The target, a TraR/DksA family transcriptional regulator from a Verrucomicrobiota bacterium: MKPAPNAIPSKWAWHHRTLLRLRKDLLKARDEHEHAARVPHERGGADLLDVAEDEVELRTLRAEMAQEDTELGEIEAALKRLQKGTYGICEVTGEPIAEARLRALPWTRLSKNAAVRLERANGRRPA

The starting binder, a 113-residue nanobody: QVQLQESGGGLVQPGGSLRLSCAASGTNVKYSTLGWYRQAPGKERELVASIIRRSYIEYAESVEGRFTISRDNVKNTLYLQMNSLKPEDTAMYYCRDLIEESWGQGTQVTVSS

Computed backbone of the complex, before any changes:
Amino acid sequence: MKPAPNAIPSKWAWHHRTLLRLRKDLLKARDEHEHAARVPHERGGADLLDVAEDEVELRTLRAEMAQEDTELGEIEAALKRLQKGTYGICEVTGEPIAEARLRALPWTRLSKNAAVRLERANGRRPA
Amino acid sequence: QVQLQESGGGLVQPGGSLRLSCAASGTNVKYSTLGWYRQAPGKERELVASIIRRSYIEYAESVEGRFTISRDNVKNTLYLQMNSLKPEDTAMYYCRDLIEESWGQGTQVTVSS
């Protein structure tokens, strides 16, 4: 069964609004970090301590942006699932994802059990 | 395992303030969905405030404008600043990791003249 592309079921209205808000906040954070990473850092001379501090700061900003990009991808995928009518269905088991889990993790594509099983198969510890 | 330890509860007069803390281990408050719940005598636990990942915050209508949820990523600690306290805020307050479905043991807040 293929749902209408532009219709969001009312039961997912909260989740849709929340994902949009999370996307907005992440885009703002991503833009701020990108700007901070591009601003030239002016310290006098070739002070080695200042150079090391600049490198640490830049590495931190890049790590933040990488995490933000990952989170944005998850949110965009969840928004697509809402539009396609497959939201709330575990992509591994095909079973409904618990409502409480979707409230806490609106972007998730997996039930808790499937997420744990996938993490063990990939050698990662459960979060 | 996720471990949550609340503190900061106590007896306060109406109009007073308290700050609750929830020290977390086994989870990273920066990336989790965390919340404060409360349970008054004879009532069910109710969500008071929650924060999803970085900045999405929800409050129960009864506390909006008076309570503020926040976190310290370095100390891995969740906070609830409670201002303008009313007798109706009297309850046991619980910290919860909503992703791991873990609860703290609770801290009592009593608002009485």
């Amino acid at each position: 069964m293929k749902p209408a592309p532009n219709a969001i079921p009312s039961k997912w209205a909260w989740h849709h609004r929340t994902l949009l808000r999370l996307r907005k906040d992440l885009l703002k954070a991503r833009d701020e970090h990108e700007h901070a990473a591009r601003v030239p850092h002016e310290r006098g001379g070739a002070d080695l301590l200042d150079v090391a501090e600049d490198e640490v700061e830049l590495r931190t900003l890049r790590a933040e942006m990488a995490q933000e990009d990952t989170e944005l991808g998850e949110i965009e995928a969840a928004l697509k699932r809402l539009q396609k009518g497959t939201y709330g269905i575990c992509e591994v088991t095909g079973e409904p994802i618990a409502e409480a889990r979707l409230r806490a993790l609106p972007w998730t594509r997996l039930s808790k059990n499937a997420a744990v099983r996938l993490e063990r198969a990939n050698g990662r510890r459960p979060a | 395992q996720v471990q949550l330890q609340e503190s900061g509860g106590g007896l306060v007069q109406p109009g007073g303030s308290l700050r609750l803390s929830c020290a977390a281990s086994g989870t990273n408050v920066k990336y989790s969905t965390l919340g404060w719940y409360r349970q008054a005598p004879g009532k069910e636990r109710e969500l008071v405030a929650s924060i999803i990942r970085r900045s999405y915050i929800e409050y129960a209508e009864s506390v909006e404008g008076r309570f503020t949820i926040s976190r310290d990523n370095v100390k891995n600690t969740l906070y609830l600043q409670m201002n303008s306290l009313k007798p109706e805020d009297t309850a046991m307050y619980y910290c919860r990791d909503l992703i791991e479905e873990s609860w703290g043991q609770g801290t009592q807040v009593t608002v009485s003249s």

The site was mostly helical. It combined the target's nonpolar Trp14, Leu22, Leu26 and Ala104 with charged residues such as Asp25, Glu71, Arg103 and Lys112, while a loop supplied Leu105, Pro106 and Trp107. All three of the nanobody's binding loops (CDRs) reached this surface. Numbering is sequential along each chain and follows no antibody scheme. All structures and effects described here were computed, not measured.

## Trial 1: Lys30Arg and Leu98Glu

Lys30 in CDR1 formed a salt bridge with target Glu64, and Leu98 in CDR3 grazed target Ala104. With Lys30Arg and Leu98Glu, predicted affinity was essentially unchanged, and the starting design was kept. Arginine preserved the positive charge and the salt bridge, while Glu98 stayed peripheral, which probably explains the indifference.

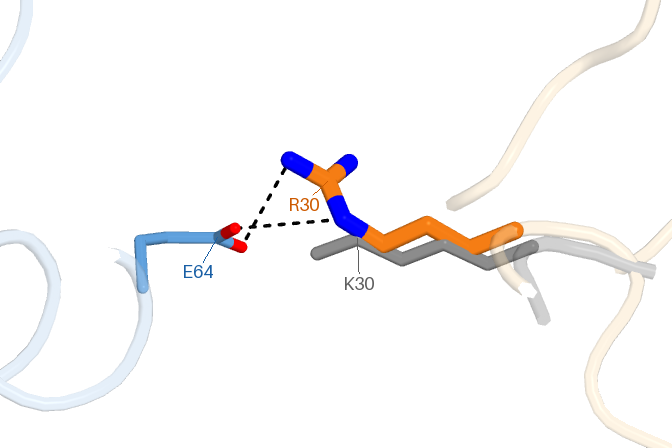
Lys30Arg beside target Glu64, with the old side chain gray, the new one orange and the target blue. Throughout, dashed lines are the polar contacts of just the one model drawn; the discussion ignores those that don't recur across predictions.

## Trial 2: Arg53Gly and Tyr56His

Both substitutions lay in CDR2. Arg53 rested on target Glu71 and Trp107 and paired with Glu74, while Tyr56 covered target Trp14, Thr18 and Arg21. Predicted affinity rose sharply, making this the best design so far.

Gly53 only brushed target Trp107, and His56 kept contact with Thr18. The binder's Ile52 left target Leu22 and Trp107, and its Glu100 came near the like-charged target Glu119. These contacts do not explain the gain. Smaller residues may have let CDR2 settle with less strain, but neither substitution can be credited alone.

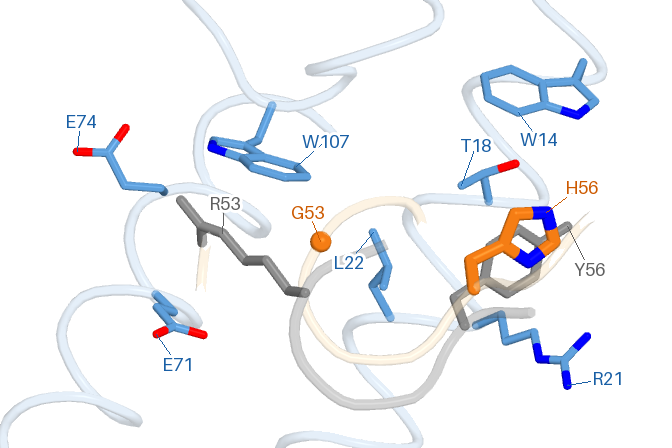
Arg53Gly and Tyr56His among target Trp14, Thr18, Arg21, Glu71, Glu74 and Trp107.

## Trial 3: Tyr31Gln and Thr33Ser

In CDR1, Tyr31 leaned on target Gln67, and Thr33 sat against target Ala104, hydrogen-bonding to its backbone. The substitutions increased predicted affinity and were carried forward, with Gly53 and His56, in the best design so far.

Gln31 skimmed target Gln67 and Glu71. Ser33 retained threonine's interactions, and the binder's Ile52 now also reached target Ala104. Dropping a methyl group while keeping the hydroxyl may have allowed a closer fit, although removing the tyrosine could also have helped.

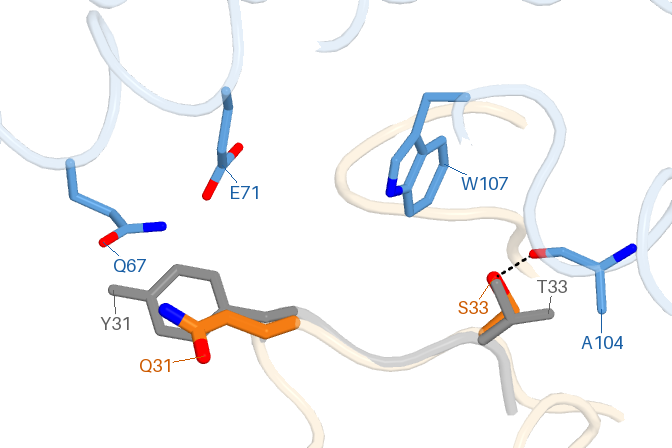
Tyr31Gln and Thr33Ser with target Gln67, Glu71, Ala104 and Trp107.

## Trial 4: Arg54Ser and Ser55His

Arg54 in CDR2 lay along target Leu26 and formed a salt bridge with Glu71. Its neighbor Ser55 hydrogen-bonded to target Asp25. Replacing them caused a large fall in predicted affinity.

Ser54 hardly reached target Leu22, and His55 made only glancing contact with Leu22 and Asp25. The salt bridge from binder Glu58 to target Arg103 also disappeared. Leaving these charged target residues without partners was the likely cost.

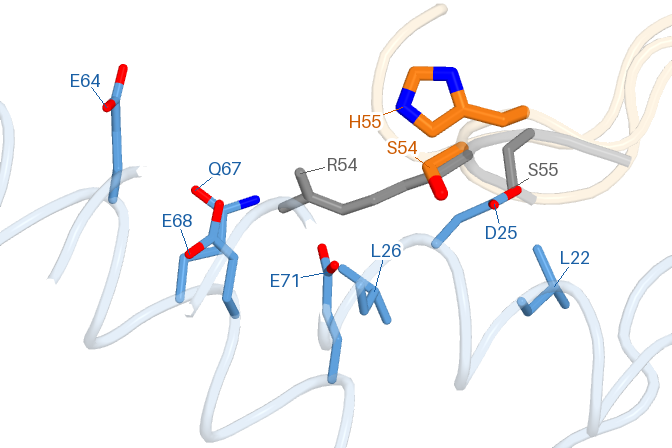
Arg54Ser and Ser55His near target Leu22, Asp25, Leu26 and Glu71.

## Trial 5: Gly53Ala and Ile99Leu

Gly53 lay just within reach of target Trp107, and Ile99 in CDR3 rested against target Leu105. Predicted affinity decreased greatly with Gly53Ala and Ile99Leu.

Ala53 pressed on target Leu22 and Trp107, and Leu99 on target Ala104 and Leu105, but binder Ile52 lost target Trp14. The added methyl group or the altered branching may have shifted the loops, so that new contacts came at the expense of a better one.

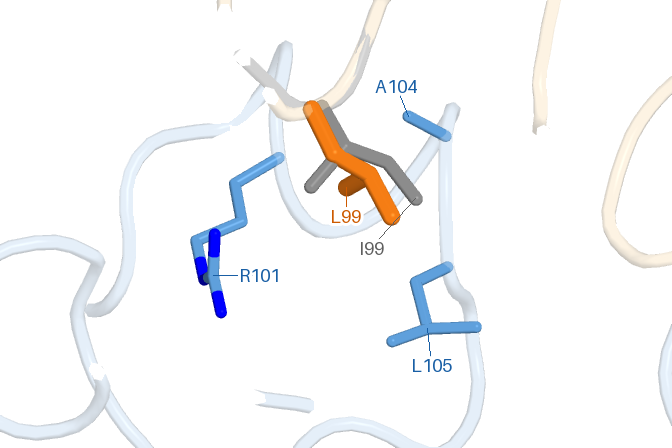
Ile99Leu beside target Arg101, Ala104 and Leu105.

## Trial 6: Lys30Ile and Glu101Gln

By now Lys30 only grazed target Glu64, whereas Glu101 in CDR3 held a salt bridge with target Lys112. When both became neutral, predicted affinity fell. Ile30 had no lasting contact, and Gln101 merely brushed target Ala100. An amide cannot replace a carboxylate in an ion pair, so the lost bridge is a plausible cause.

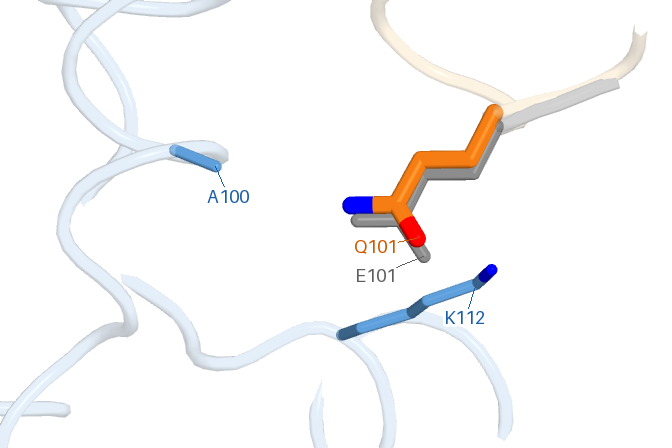
Glu101Gln with target Ala100 and Lys112.

## Trial 7: Ser33Thr and Gly53Ser

These substitutions enlarged Ser33, which bonded to the backbone of target Ala104, and Gly53, at the edge of target Trp107. The result was a steep fall in predicted affinity.

Thr33 kept the hydrogen bond and Ser53 settled against target Trp107, but binder Ile52 lost the Ala104 contact gained in trial 3. This suggests little spare room at one or both positions.

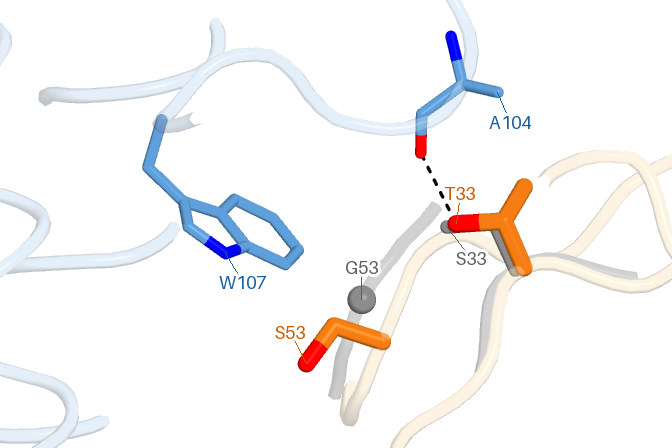
Ser33Thr and Gly53Ser next to target Ala104 and Trp107.

## Trial 8: Gln31Glu and Ser55Gly

Gln31 lightly touched target Gln67 and Glu71, while Ser55 bonded to target Asp25. Predicted affinity fell markedly after these substitutions.

Neither new residue held a steady contact, and binder Ile52 parted from target Trp14. Glycine has no hydroxyl to offer the aspartate, and Glu31 may have been repelled by target Glu71. Either could have contributed.

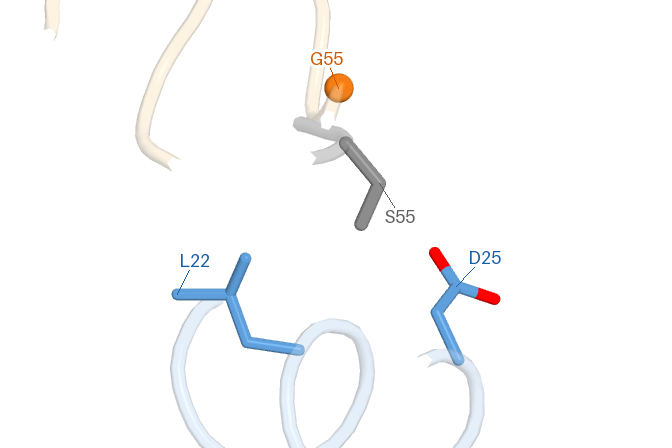
Ser55Gly near target Leu22 and Asp25.

## Trial 9: Ser33Gly and Glu100Arg

Ser33Gly removed the side chain facing target Ala104. Glu100Arg reversed the charge of a CDR3 residue whose backbone hydrogen-bonded to target Lys112. Predicted affinity decreased sharply, and the nanobody could not be placed reliably on the target. Loss of the serine hydroxyl is one possible reason, though there were no dependable contacts to check.

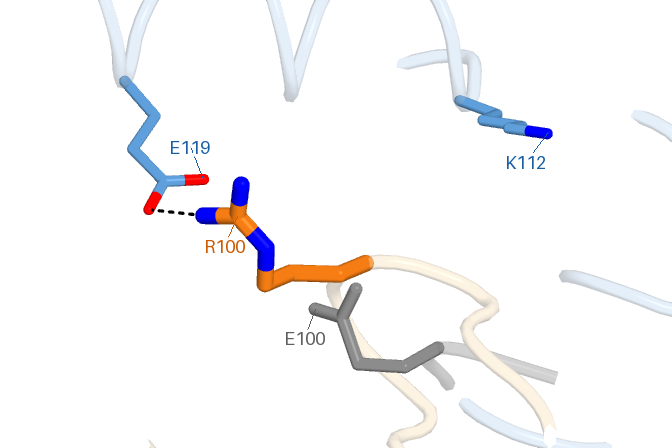
Glu100Arg with target Lys112 and Glu119.

## Trial 10: Ser33Arg and Leu98Phe

Both old residues faced target Ala104, Ser33 closely and Leu98 loosely. With larger side chains in their place, predicted affinity fell a long way, and the binding arrangement became uncertain. Arginine was probably too long for a position so near the target's backbone.

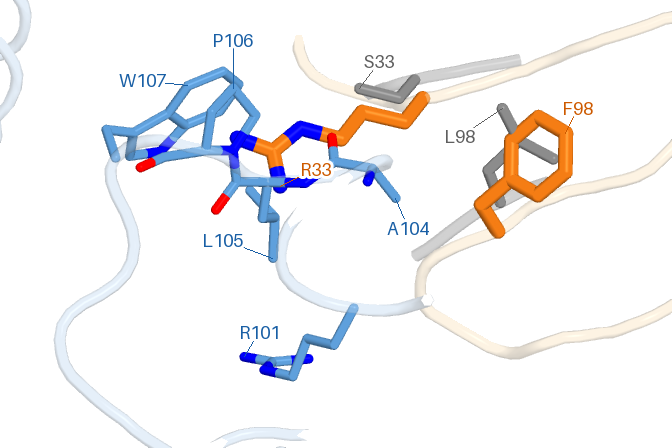
Ser33Arg and Leu98Phe, laid onto the earlier design's pose, with target Arg101, Ala104, Leu105, Pro106 and Trp107.

## Trial 11: Ser55Asn and Leu98Ile

Ser55 hydrogen-bonded to target Asp25, and Leu98 scarcely met target Ala104. These conservative substitutions brought a large decrease in predicted affinity. Yet Asn55 kept the hydrogen bond, and Ile98 sat more firmly against target Ala104. The contacts leave this result unexplained.

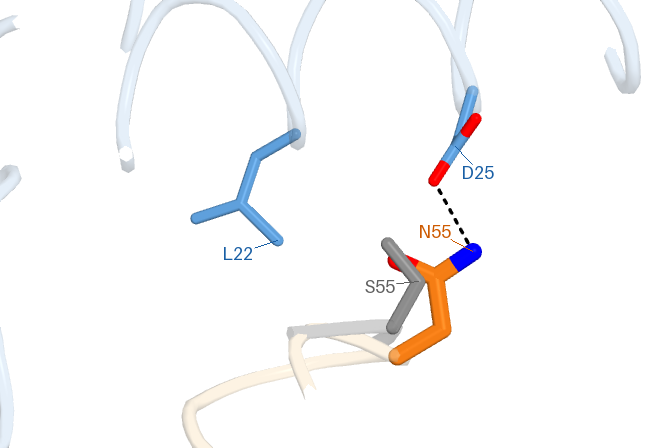
Ser55Asn beside target Leu22 and Asp25.

## Trial 12: Gly53Arg and His56Arg

Arginines replaced Gly53, near target Trp107, and His56, which now lay against target Thr18 and Leu22. Predicted affinity fell heavily, and no trustworthy complex emerged. Added bulk and positive charge may have disrupted CDR2. The starting design had accommodated Arg53, however, so its return alone need not explain the uncertain placement.

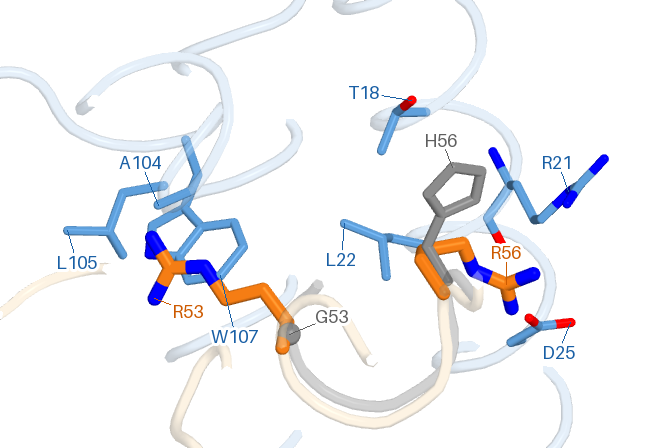
Gly53Arg and His56Arg, overlaid on the earlier design's pose, with target Thr18, Arg21, Leu22, Asp25 and Trp107.

## Trial 13: Ser33Phe and Glu58Leu

Ser33 bonded to target Ala104. Glu58 in CDR2 lay against target Trp14, hydrogen-bonded to it and paired with target Arg103. Making both residues hydrophobic greatly decreased predicted affinity and left the binder's position unresolved. Neither new side chain can form hydrogen bonds or salt bridges, a likely handicap at these positions.

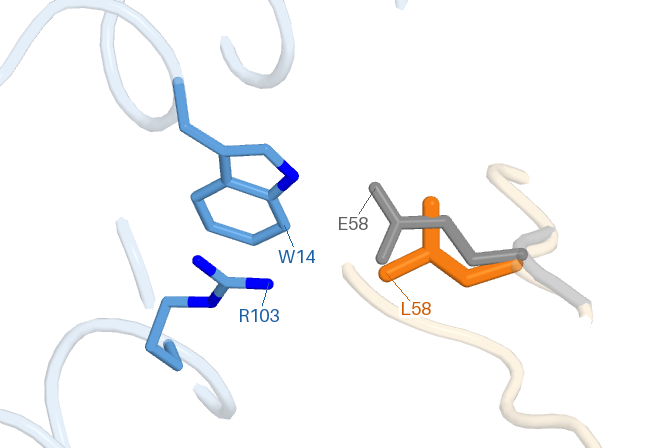
Glu58Leu, placed on the earlier design's pose, with target Trp14 and Arg103.

## Trial 14: Gln31Arg and Glu58Met

Gln31 sat at the fringe of target Gln67 and Glu71, and Glu58 linked target Trp14 and Arg103. Their replacement made predicted affinity fall steeply.

Arg31 gained a salt bridge with target Glu71 and closer contact with Gln67. Met58 still touched target Trp14 but lacked glutamate's polar bonds. That loss may have outweighed the new bridge, or Arg31 may have competed with binder Arg54 for the same partner.

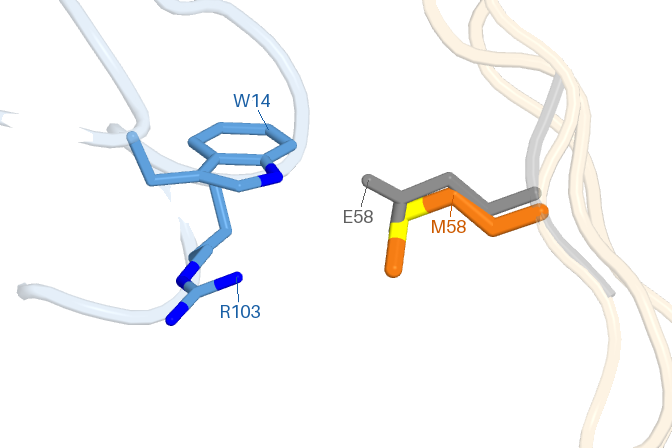
Glu58Met beside target Trp14 and Arg103.

## Trial 15: Ser33Arg and Ile99Pro

Ser33 and Ile99 contacted the adjacent target residues Ala104 and Leu105. A large fall in predicted affinity followed the substitutions, and the complex could not be modelled with confidence. Arg33 may have crowded the interface, as suspected in trial 10, while proline may have distorted the CDR3 backbone.

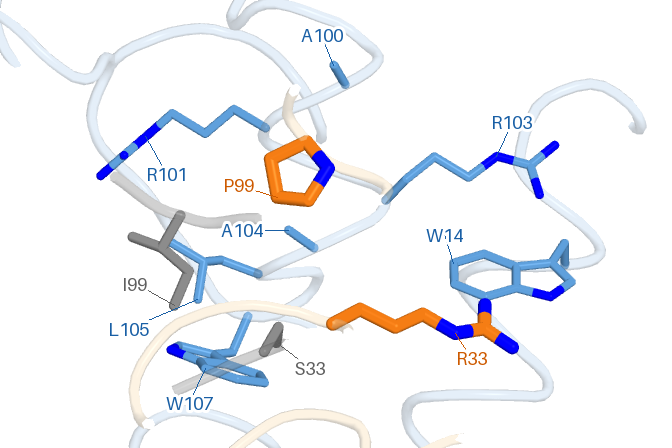
Ser33Arg and Ile99Pro among target Arg101, Arg103, Ala104, Leu105 and Trp107.

## Trial 16: Ile52Leu and Glu101Gly

Ile52 in CDR2 nestled among target Trp14, Ala104 and Pro106, and Glu101 paired with target Lys112. Predicted affinity decreased strongly, with no reliable binding geometry. Leucine's shape may have suited the nonpolar patch less well, and glycine removed a charge and perhaps loosened CDR3. The two effects could not be separated.

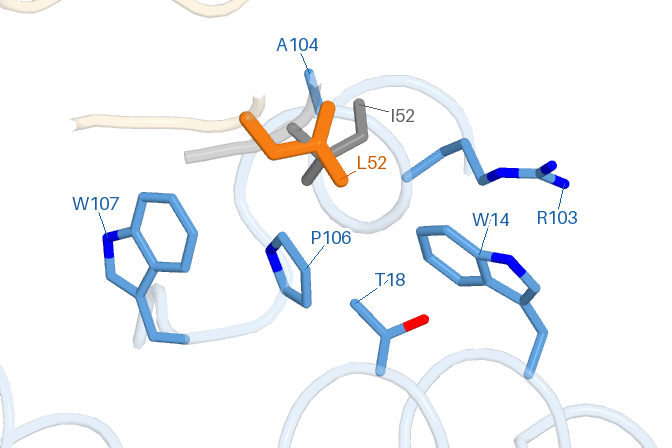
Ile52Leu with target Trp14, Ala104, Pro106 and Trp107.

## What the target wants from a binder

The overall best came from trial 3 and carried Tyr31Gln, Thr33Ser, Arg53Gly and Tyr56His. Its predicted affinity was far above that of the starting design, and its interface was modelled with moderate confidence.

The final sequence: QVQLQESGGGLVQPGGSLRLSCAASGTNVKQSSLGWYRQAPGKERELVASIIGRSHIEYAESVEGRFTISRDNVKNTLYLQMNSLKPEDTAMYYCRDLIEESWGQGTQVTVSS

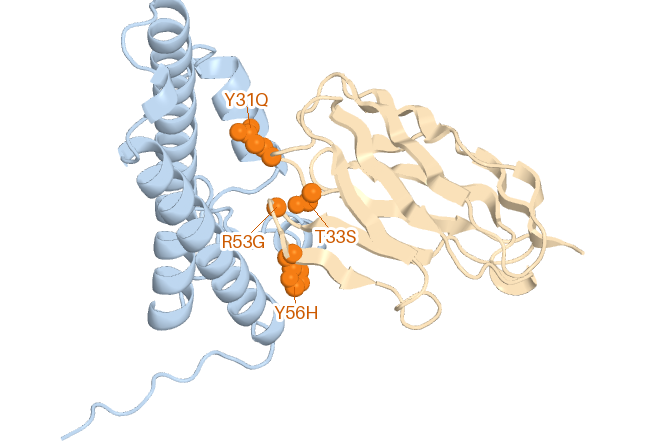
The whole final complex, with the target pale blue, the binder pale orange and the side chains that differ from the start as orange spheres.

The predictions favored an interface centered on CDR2. There, hydrophobic Ile52 met target Trp14, Ala104 and Pro106, and positive Arg54 paired with target Glu71. The small hydroxyl side chain of Ser55 served target Asp25, His56 covered target Thr18 and Leu22, and acidic Glu58 engaged target Trp14 and Arg103. In CDR1, Ser33 bonded to the target's Ala104 backbone. CDR3 contributed nonpolar Ile99 against target Leu105, while the Glu100 backbone and the Glu101 carboxylate held target Lys112.

The predictions also favored glycine at binder position 53 and serine at 33. They disfavored variants that added bulk there or removed the polar partners of the target's charged residues, and extra contacts alone did not ensure higher predicted affinity. Because substitutions always came in pairs, each preference at a single position remains an inference.